The binder covers a patch of an archaeal protein adenylyltransferase where a helix lies beside a strand. The helix exposes aromatic and aliphatic side chains flanked by acidic ones, and the strand offers backbone groups for hydrogen bonding.

Target: MSTLEDLDKSKIINLLKTNKDKLKKYYVKQIGIFGSFSRGESTSKSDIDLLIEFEDGKKDYDNYIEVIFFLEKILQRDVDVVTFEALSPYMKSKIIEETHFEKF

Starting nanobody: QVQLQESGGGLVQAGGSLRLSCAASGSTSGILVMGWYRQAPGKEREFVAAILRSGNLKYRDSVKGRFTISRDNAKNTVYLQMNSLKPEDTAVYYCAAGSETSGRWRRYWGQGTQVTVSS

Numbering is sequential along each chain and follows no antibody scheme. All structures and binding outcomes here are computational estimates, and none has been measured.

Initially, the binder's CDR1 and CDR2 loops rest on the helix, while CDR3 reaches both helix and strand. Each mutant is built from, and compared with, the best design so far, called the incumbent.

## Mutant 1

Serine 54 to leucine with glycine 103 to methionine is predicted to be deleterious. In CDR2, Leu54 lies against target Tyr61 and Asp62, hydrogen bonding to the acid through its backbone. In CDR3, Met103 meets target Ala86 but loses glycine's backbone bond to Thr83. Either edit could be responsible.

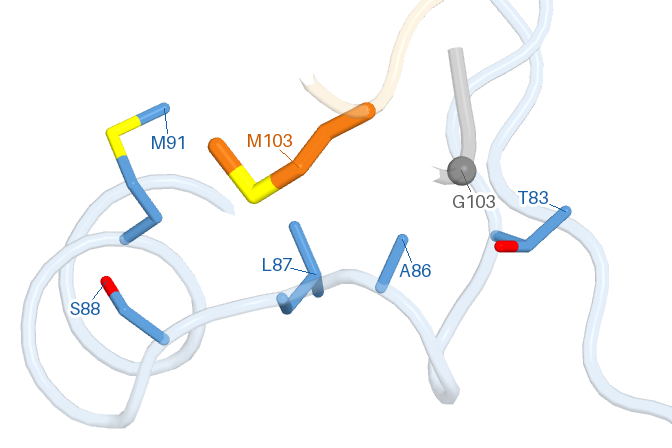
Glycine 103 to methionine, with the old residue gray, the new orange, and target residues including Thr83 and Ala86 blue. These views use one predicted model apiece and draw its polar contacts as dashes; some don't hold up in repeat predictions, and the text doesn't count them.

## Mutant 2

Glycine 103 to lysine is predicted to be neutral. Lysine also trades the bond to target Thr83 for contact with Ala86, which suggests that position 54 caused the previous loss.

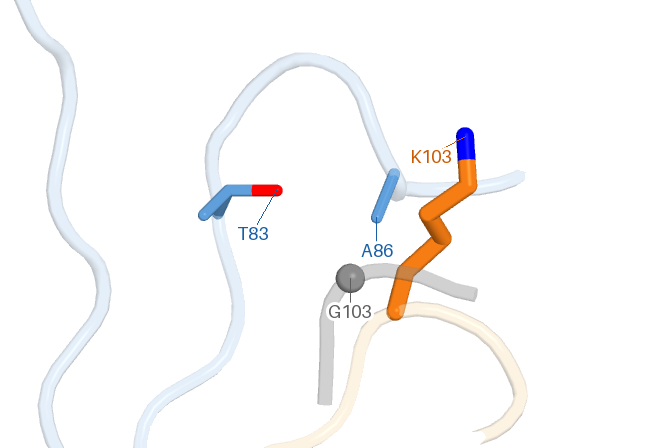
Glycine 103 to lysine, with target Thr83 and Ala86.

## Mutant 3

Serine 54 to phenylalanine is predicted to impair binding. The hydrogen bond to target Asp62 disappears, and the ring only grazes Tyr61. A small hydroxyl probably suits this carboxylate better than nonpolar bulk does.

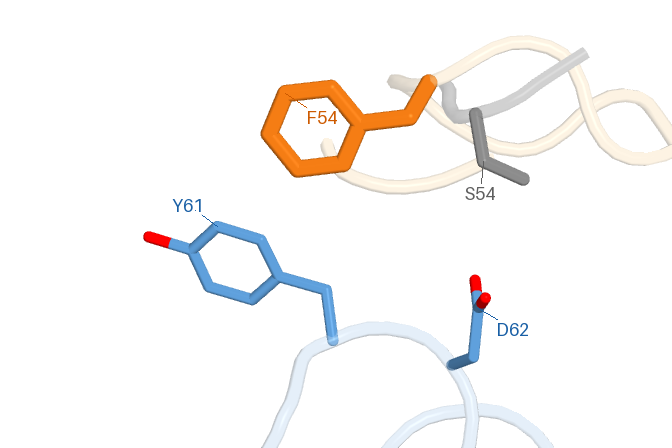
Serine 54 to phenylalanine, with target Tyr61 and Asp62.

## Mutant 4

Leucine 52 to tyrosine is predicted to be beneficial and is carried forward. This CDR2 residue retains contact with target Asp62 and Ile65, extends to Glu66 and Phe69, and hydrogen bonds to Glu66. A ring tipped with a hydroxyl seems well matched to this partly greasy, partly acidic surface.

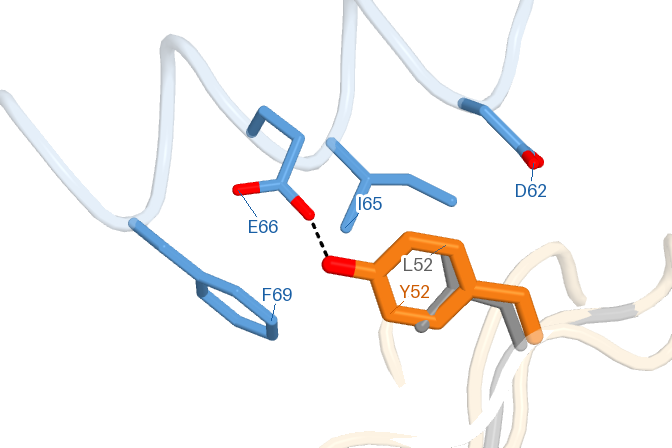
Leucine 52 to tyrosine, with target Asp62, Ile65, Glu66 and Phe69.

## Mutant 5

Glutamate 100 to leucine leaves predicted binding about unchanged. Already against target Tyr64, this CDR3 position gains Tyr61, but binder Leu32 loses its own contact with Tyr64. The changes may cancel.

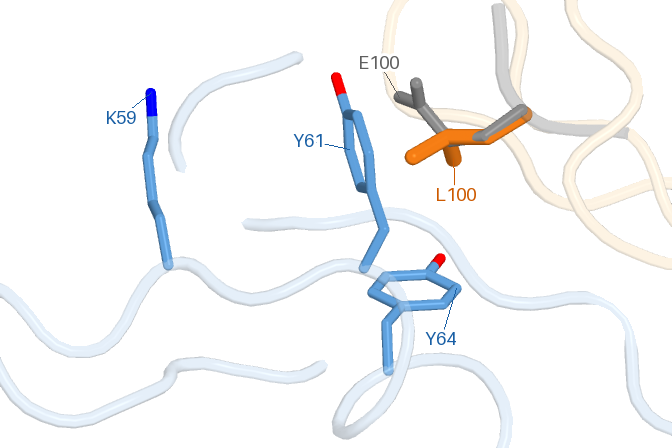
Glutamate 100 to leucine, with target Lys59, Tyr61 and Tyr64.

## Mutant 6

Tyrosine 52 to phenylalanine with tryptophan 105 to arginine is far inferior by the score. The binder cannot be placed reliably, so its new contacts are unknown. Phenylalanine lacks the hydroxyl for target Glu66, and arginine puts charge where the CDR3 tryptophan covered target Tyr64, Ile68 and Val81.

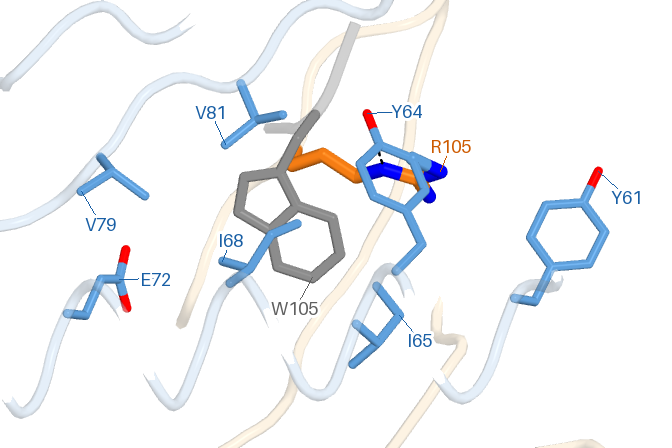
Tryptophan 105 to arginine, with target residues including Tyr64, Ile68 and Val81.

## Mutant 7

Asparagine 56 to lysine with tryptophan 105 to tyrosine is predicted to improve binding, and both edits are kept. In CDR2, Lys56 exchanges a hydrogen bond to target Asp62 for a salt bridge to Glu66. Tyr105 preserves contact with target Tyr64 and Ile68 and the backbone bond to Val81. Binder Phe47 and Ala50 also settle against target Phe69. The charge pairing plausibly helps, but neither edit is isolated.

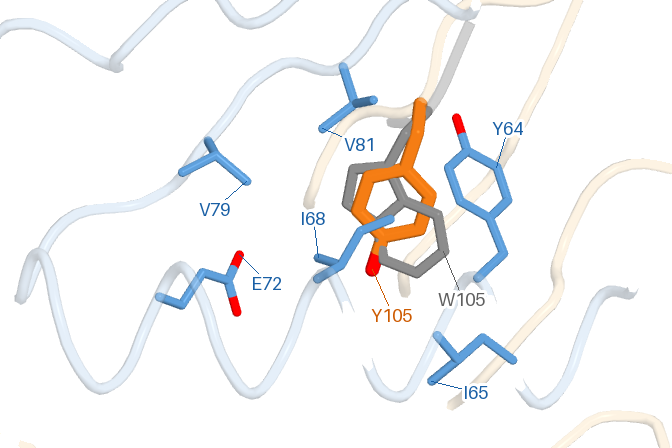
Tryptophan 105 to tyrosine, with target residues including Tyr64, Ile68 and Val81.

## Mutant 8

Valine 33 to tyrosine, arginine 106 to lysine and arginine 107 to lysine together are superior by the score, giving a new incumbent. In CDR1, Tyr33 covers target Ile65 and Phe69, as valine did. In CDR3, Lys106 forms a salt bridge with target Asp80, which arginine scarcely reached, and Lys107 pairs with Asp78 as well as Glu72. The gain could reflect these charge pairs, the larger ring, or both.

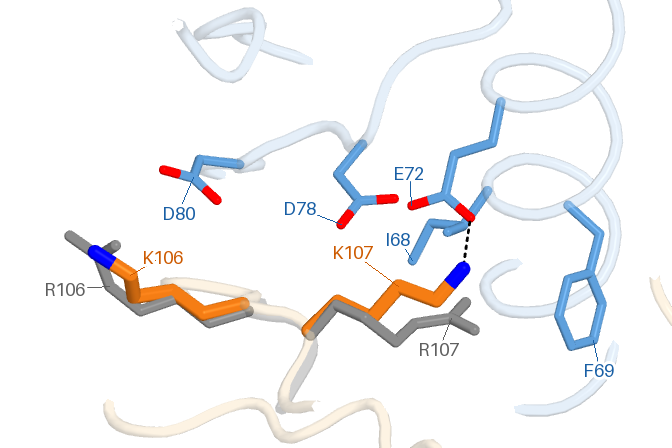
Arginines 106 and 107 to lysine, with target residues including Glu72, Asp78 and Asp80.

## Mutant 9

Tyrosine 52 to aspartate with arginine 53 to lysine is predicted to be deleterious. Asp52 keeps contact with target Ile65, loses Glu66 and Phe69, and brings negative charge near Asp62. Repulsion and lost packing probably outweigh the new hydrogen bond from Lys53 to target Tyr61.

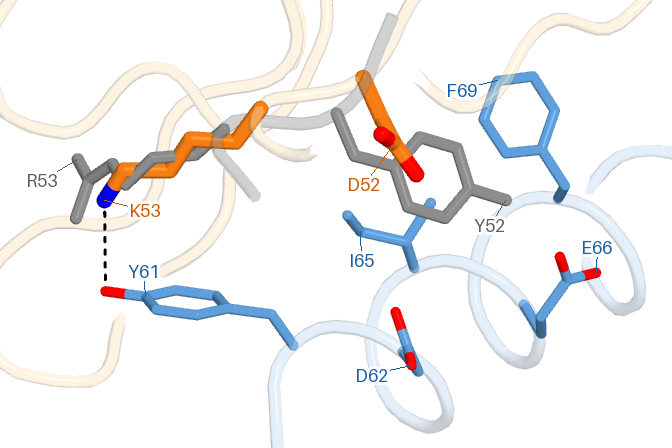
Tyrosine 52 to aspartate and arginine 53 to lysine, with target residues including Tyr61, Asp62 and Glu66.

## Mutant 10

Glycine 103 to aspartate with tyrosine 105 to proline is predicted to impair binding severely. Asp103 shifts to target Ser88, Pro105 lies on target Val81 and Val82, and the backbone bonds to Thr83 and Val81 vanish. Proline has no amide hydrogen to donate, which may disrupt pairing with the strand.

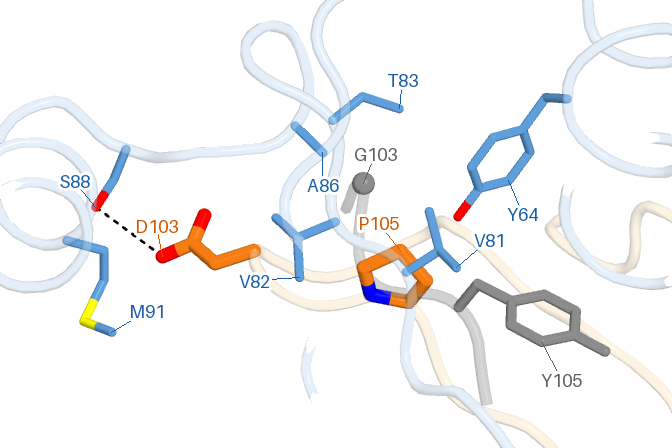
Tyrosine 105 to proline and glycine 103 to aspartate, with target residues including Val81, Thr83 and Ser88.

## Mutant 11

Lysine 58 to alanine, arginine 104 to serine and tyrosine 105 to isoleucine make a mutant inferior by the score. In CDR2, Ala58 loses the salt bridge to target Glu66 and contact with Phe69, while Ser104 only brushes target Val82. Ile105 keeps its backbone bond and meets target Tyr64 and Ile68, so the cost may lie elsewhere.

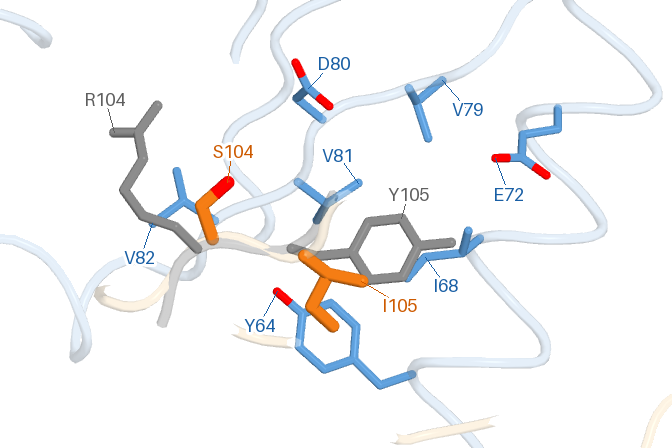
Tyrosine 105 to isoleucine and arginine 104 to serine, with target residues including Ile68, Val81 and Val82.

## Mutant 12

Leucine 32 to aspartate, tyrosine 52 to asparagine and tyrosine 105 to lysine are together predicted to be strongly deleterious. No trustworthy arrangement of the complex emerges. In the incumbent, Leu32 covers target Tyr61, Tyr64 and Ile65, and making a contact residue more polar in every CDR probably removes too much hydrophobic surface.

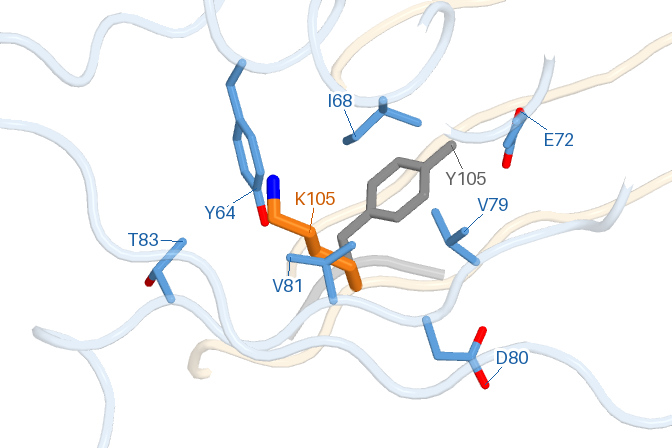
Tyrosine 105 to lysine, superposed on the incumbent's pose, with target residues including Ile68 and Val81.

## Mutant 13

Tyrosine 33 to proline with lysine 56 to asparagine is far inferior by the score. Asn56 gives up the salt bridge to target Glu66 and returns to Asp62, while Pro33 still touches target Ile65 and Phe69. These contacts hardly explain so large a drop; proline may strain the backbone.

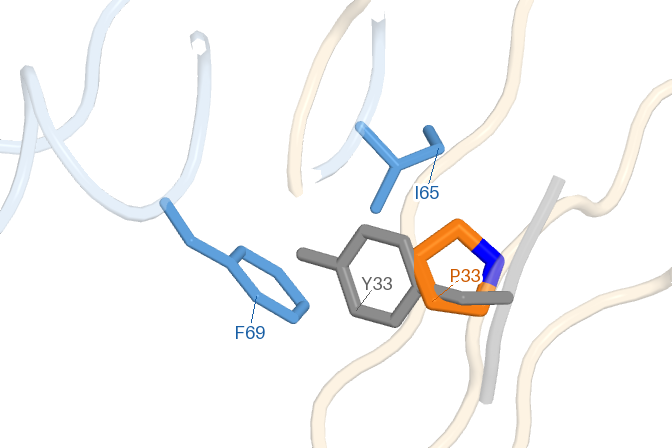
Tyrosine 33 to proline, with target Ile65 and Phe69.

## Mutant 14

Tyrosine 33 to phenylalanine, tyrosine 52 to leucine and tyrosine 105 to lysine are jointly predicted to impair binding greatly. Phe33 retains its contacts, but Leu52 touches only target Ile65, undoing an earlier gain. Lys105 keeps the backbone bond and exchanges packing against target Val81 for a salt bridge to Glu72, apparently insufficient compensation.

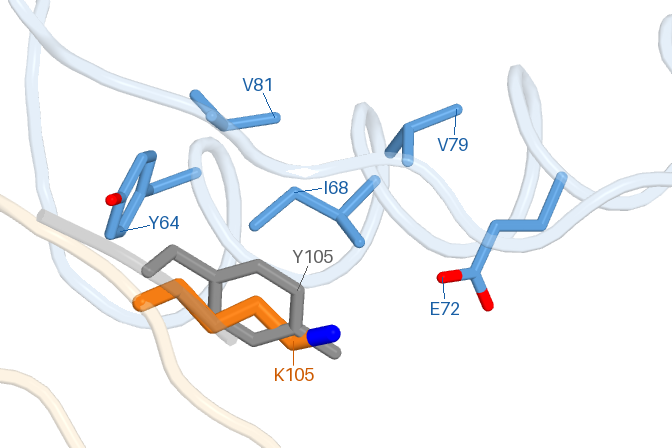
Tyrosine 105 to lysine, with target residues including Ile68, Glu72 and Val81.

## Mutant 15

Tyrosine 33 to phenylalanine with glutamate 100 to aspartate is predicted to be neutral. Phe33 still covers target Ile65 and Phe69, so the hydroxyl seems dispensable. The shorter Asp100 holds target Tyr64 but loses glutamate's salt bridge to Lys59 and hydrogen bond to Tyr61.

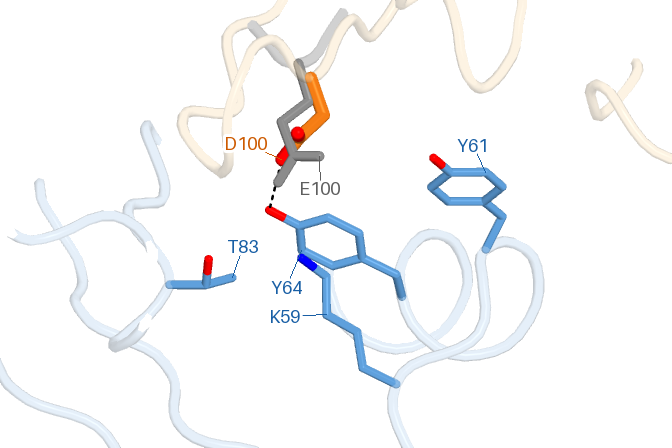
Glutamate 100 to aspartate, with target Lys59, Tyr61, Tyr64 and Thr83.

## Mutant 16

Arginine 104 to valine is about level with the incumbent by the score. Contact with target Val82 becomes marginal, suggesting that this side chain contributes little.

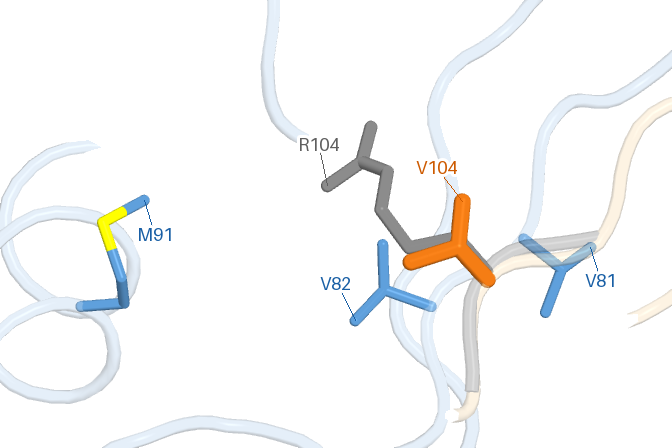
Arginine 104 to valine, with target Val81, Val82 and Met91.

## Mutant 17

For serine 102 to isoleucine, the prediction is neutral. Both side chains merely skim target Ala86, so the added hydrophobic bulk in CDR3 probably has little to cover.

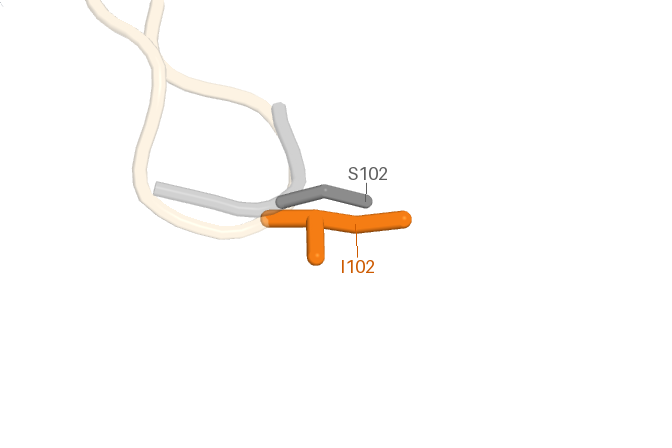
Serine 102 to isoleucine, with no target residue near enough to draw.

## Mutant 18

Alanine 50 to serine makes little difference to predicted binding. This CDR2 residue nearly loses touch with target Phe69, and binder Phe47 and Lys58 stop packing there. Those contacts may be secondary while binder Tyr33 and Tyr52 cover the ring.

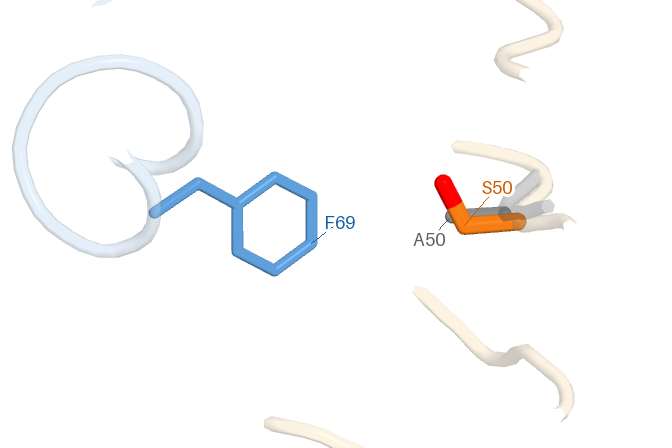
Alanine 50 to serine, with target Phe69.

## Mutant 19

Serine 54 to tyrosine, arginine 104 to glycine and tyrosine 105 to asparagine are together predicted to be highly deleterious. Tyr54 exchanges the bond to target Asp62 for contact with Tyr61. Asn105 keeps its backbone bond to target Val81 but no longer packs there, and Gly104, scarcely in contact, may loosen CDR3. These costs plausibly accumulate.

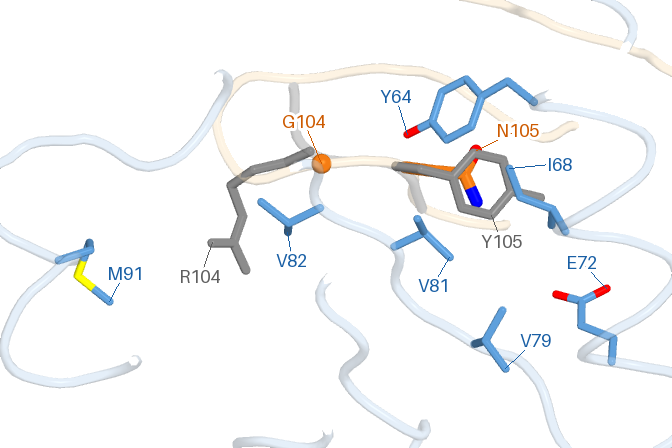
Tyrosine 105 to asparagine and arginine 104 to glycine, with target residues including Ile68, Val81 and Val82.

## The design and its lessons

Mutant 8 is the best overall, far superior to the start by the score and with a confidently predicted interface. Its edits install Tyr33, Tyr52, Lys56, Tyr105, Lys106 and Lys107.

Final nanobody: QVQLQESGGGLVQAGGSLRLSCAASGSTSGILYMGWYRQAPGKEREFVAAIYRSGKLKYRDSVKGRFTISRDNAKNTVYLQMNSLKPEDTAVYYCAAGSETSGRYKKYWGQGTQVTVSS

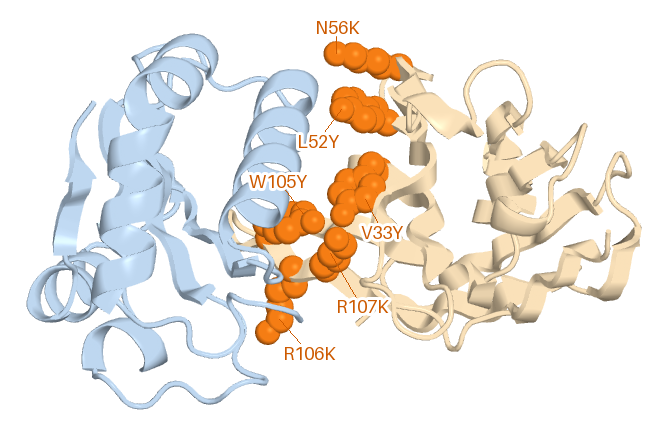
The final complex, with the target pale blue, the binder pale orange, and side chains that differ from the start as orange spheres.

The predictions favor hydrophobic cover for the target helix, supplied by binder Leu32 and aromatic rings at 33, 52 and 105. The evidence is clearest for Tyr52, whose edit is beneficial alone. Position 105 also needs a backbone able to pair with target Val81.

Around this center, they favor partners for the target's acids: a small hydrogen bond donor at binder position 54 for Asp62, lysines at 56 and 58 for Glu66, and lysines at 106 and 107 for Asp80, Glu72 and Asp78, although the lysines are tested only in combinations. Binder positions 50, 100, 102, 103 and 104 each tolerate some change.

The predictions disfavor bulk at 54, negative charge at 52, proline at 33 or 105, and loss of the ring at 105. All but the first of these warnings rest on mutants with several edits.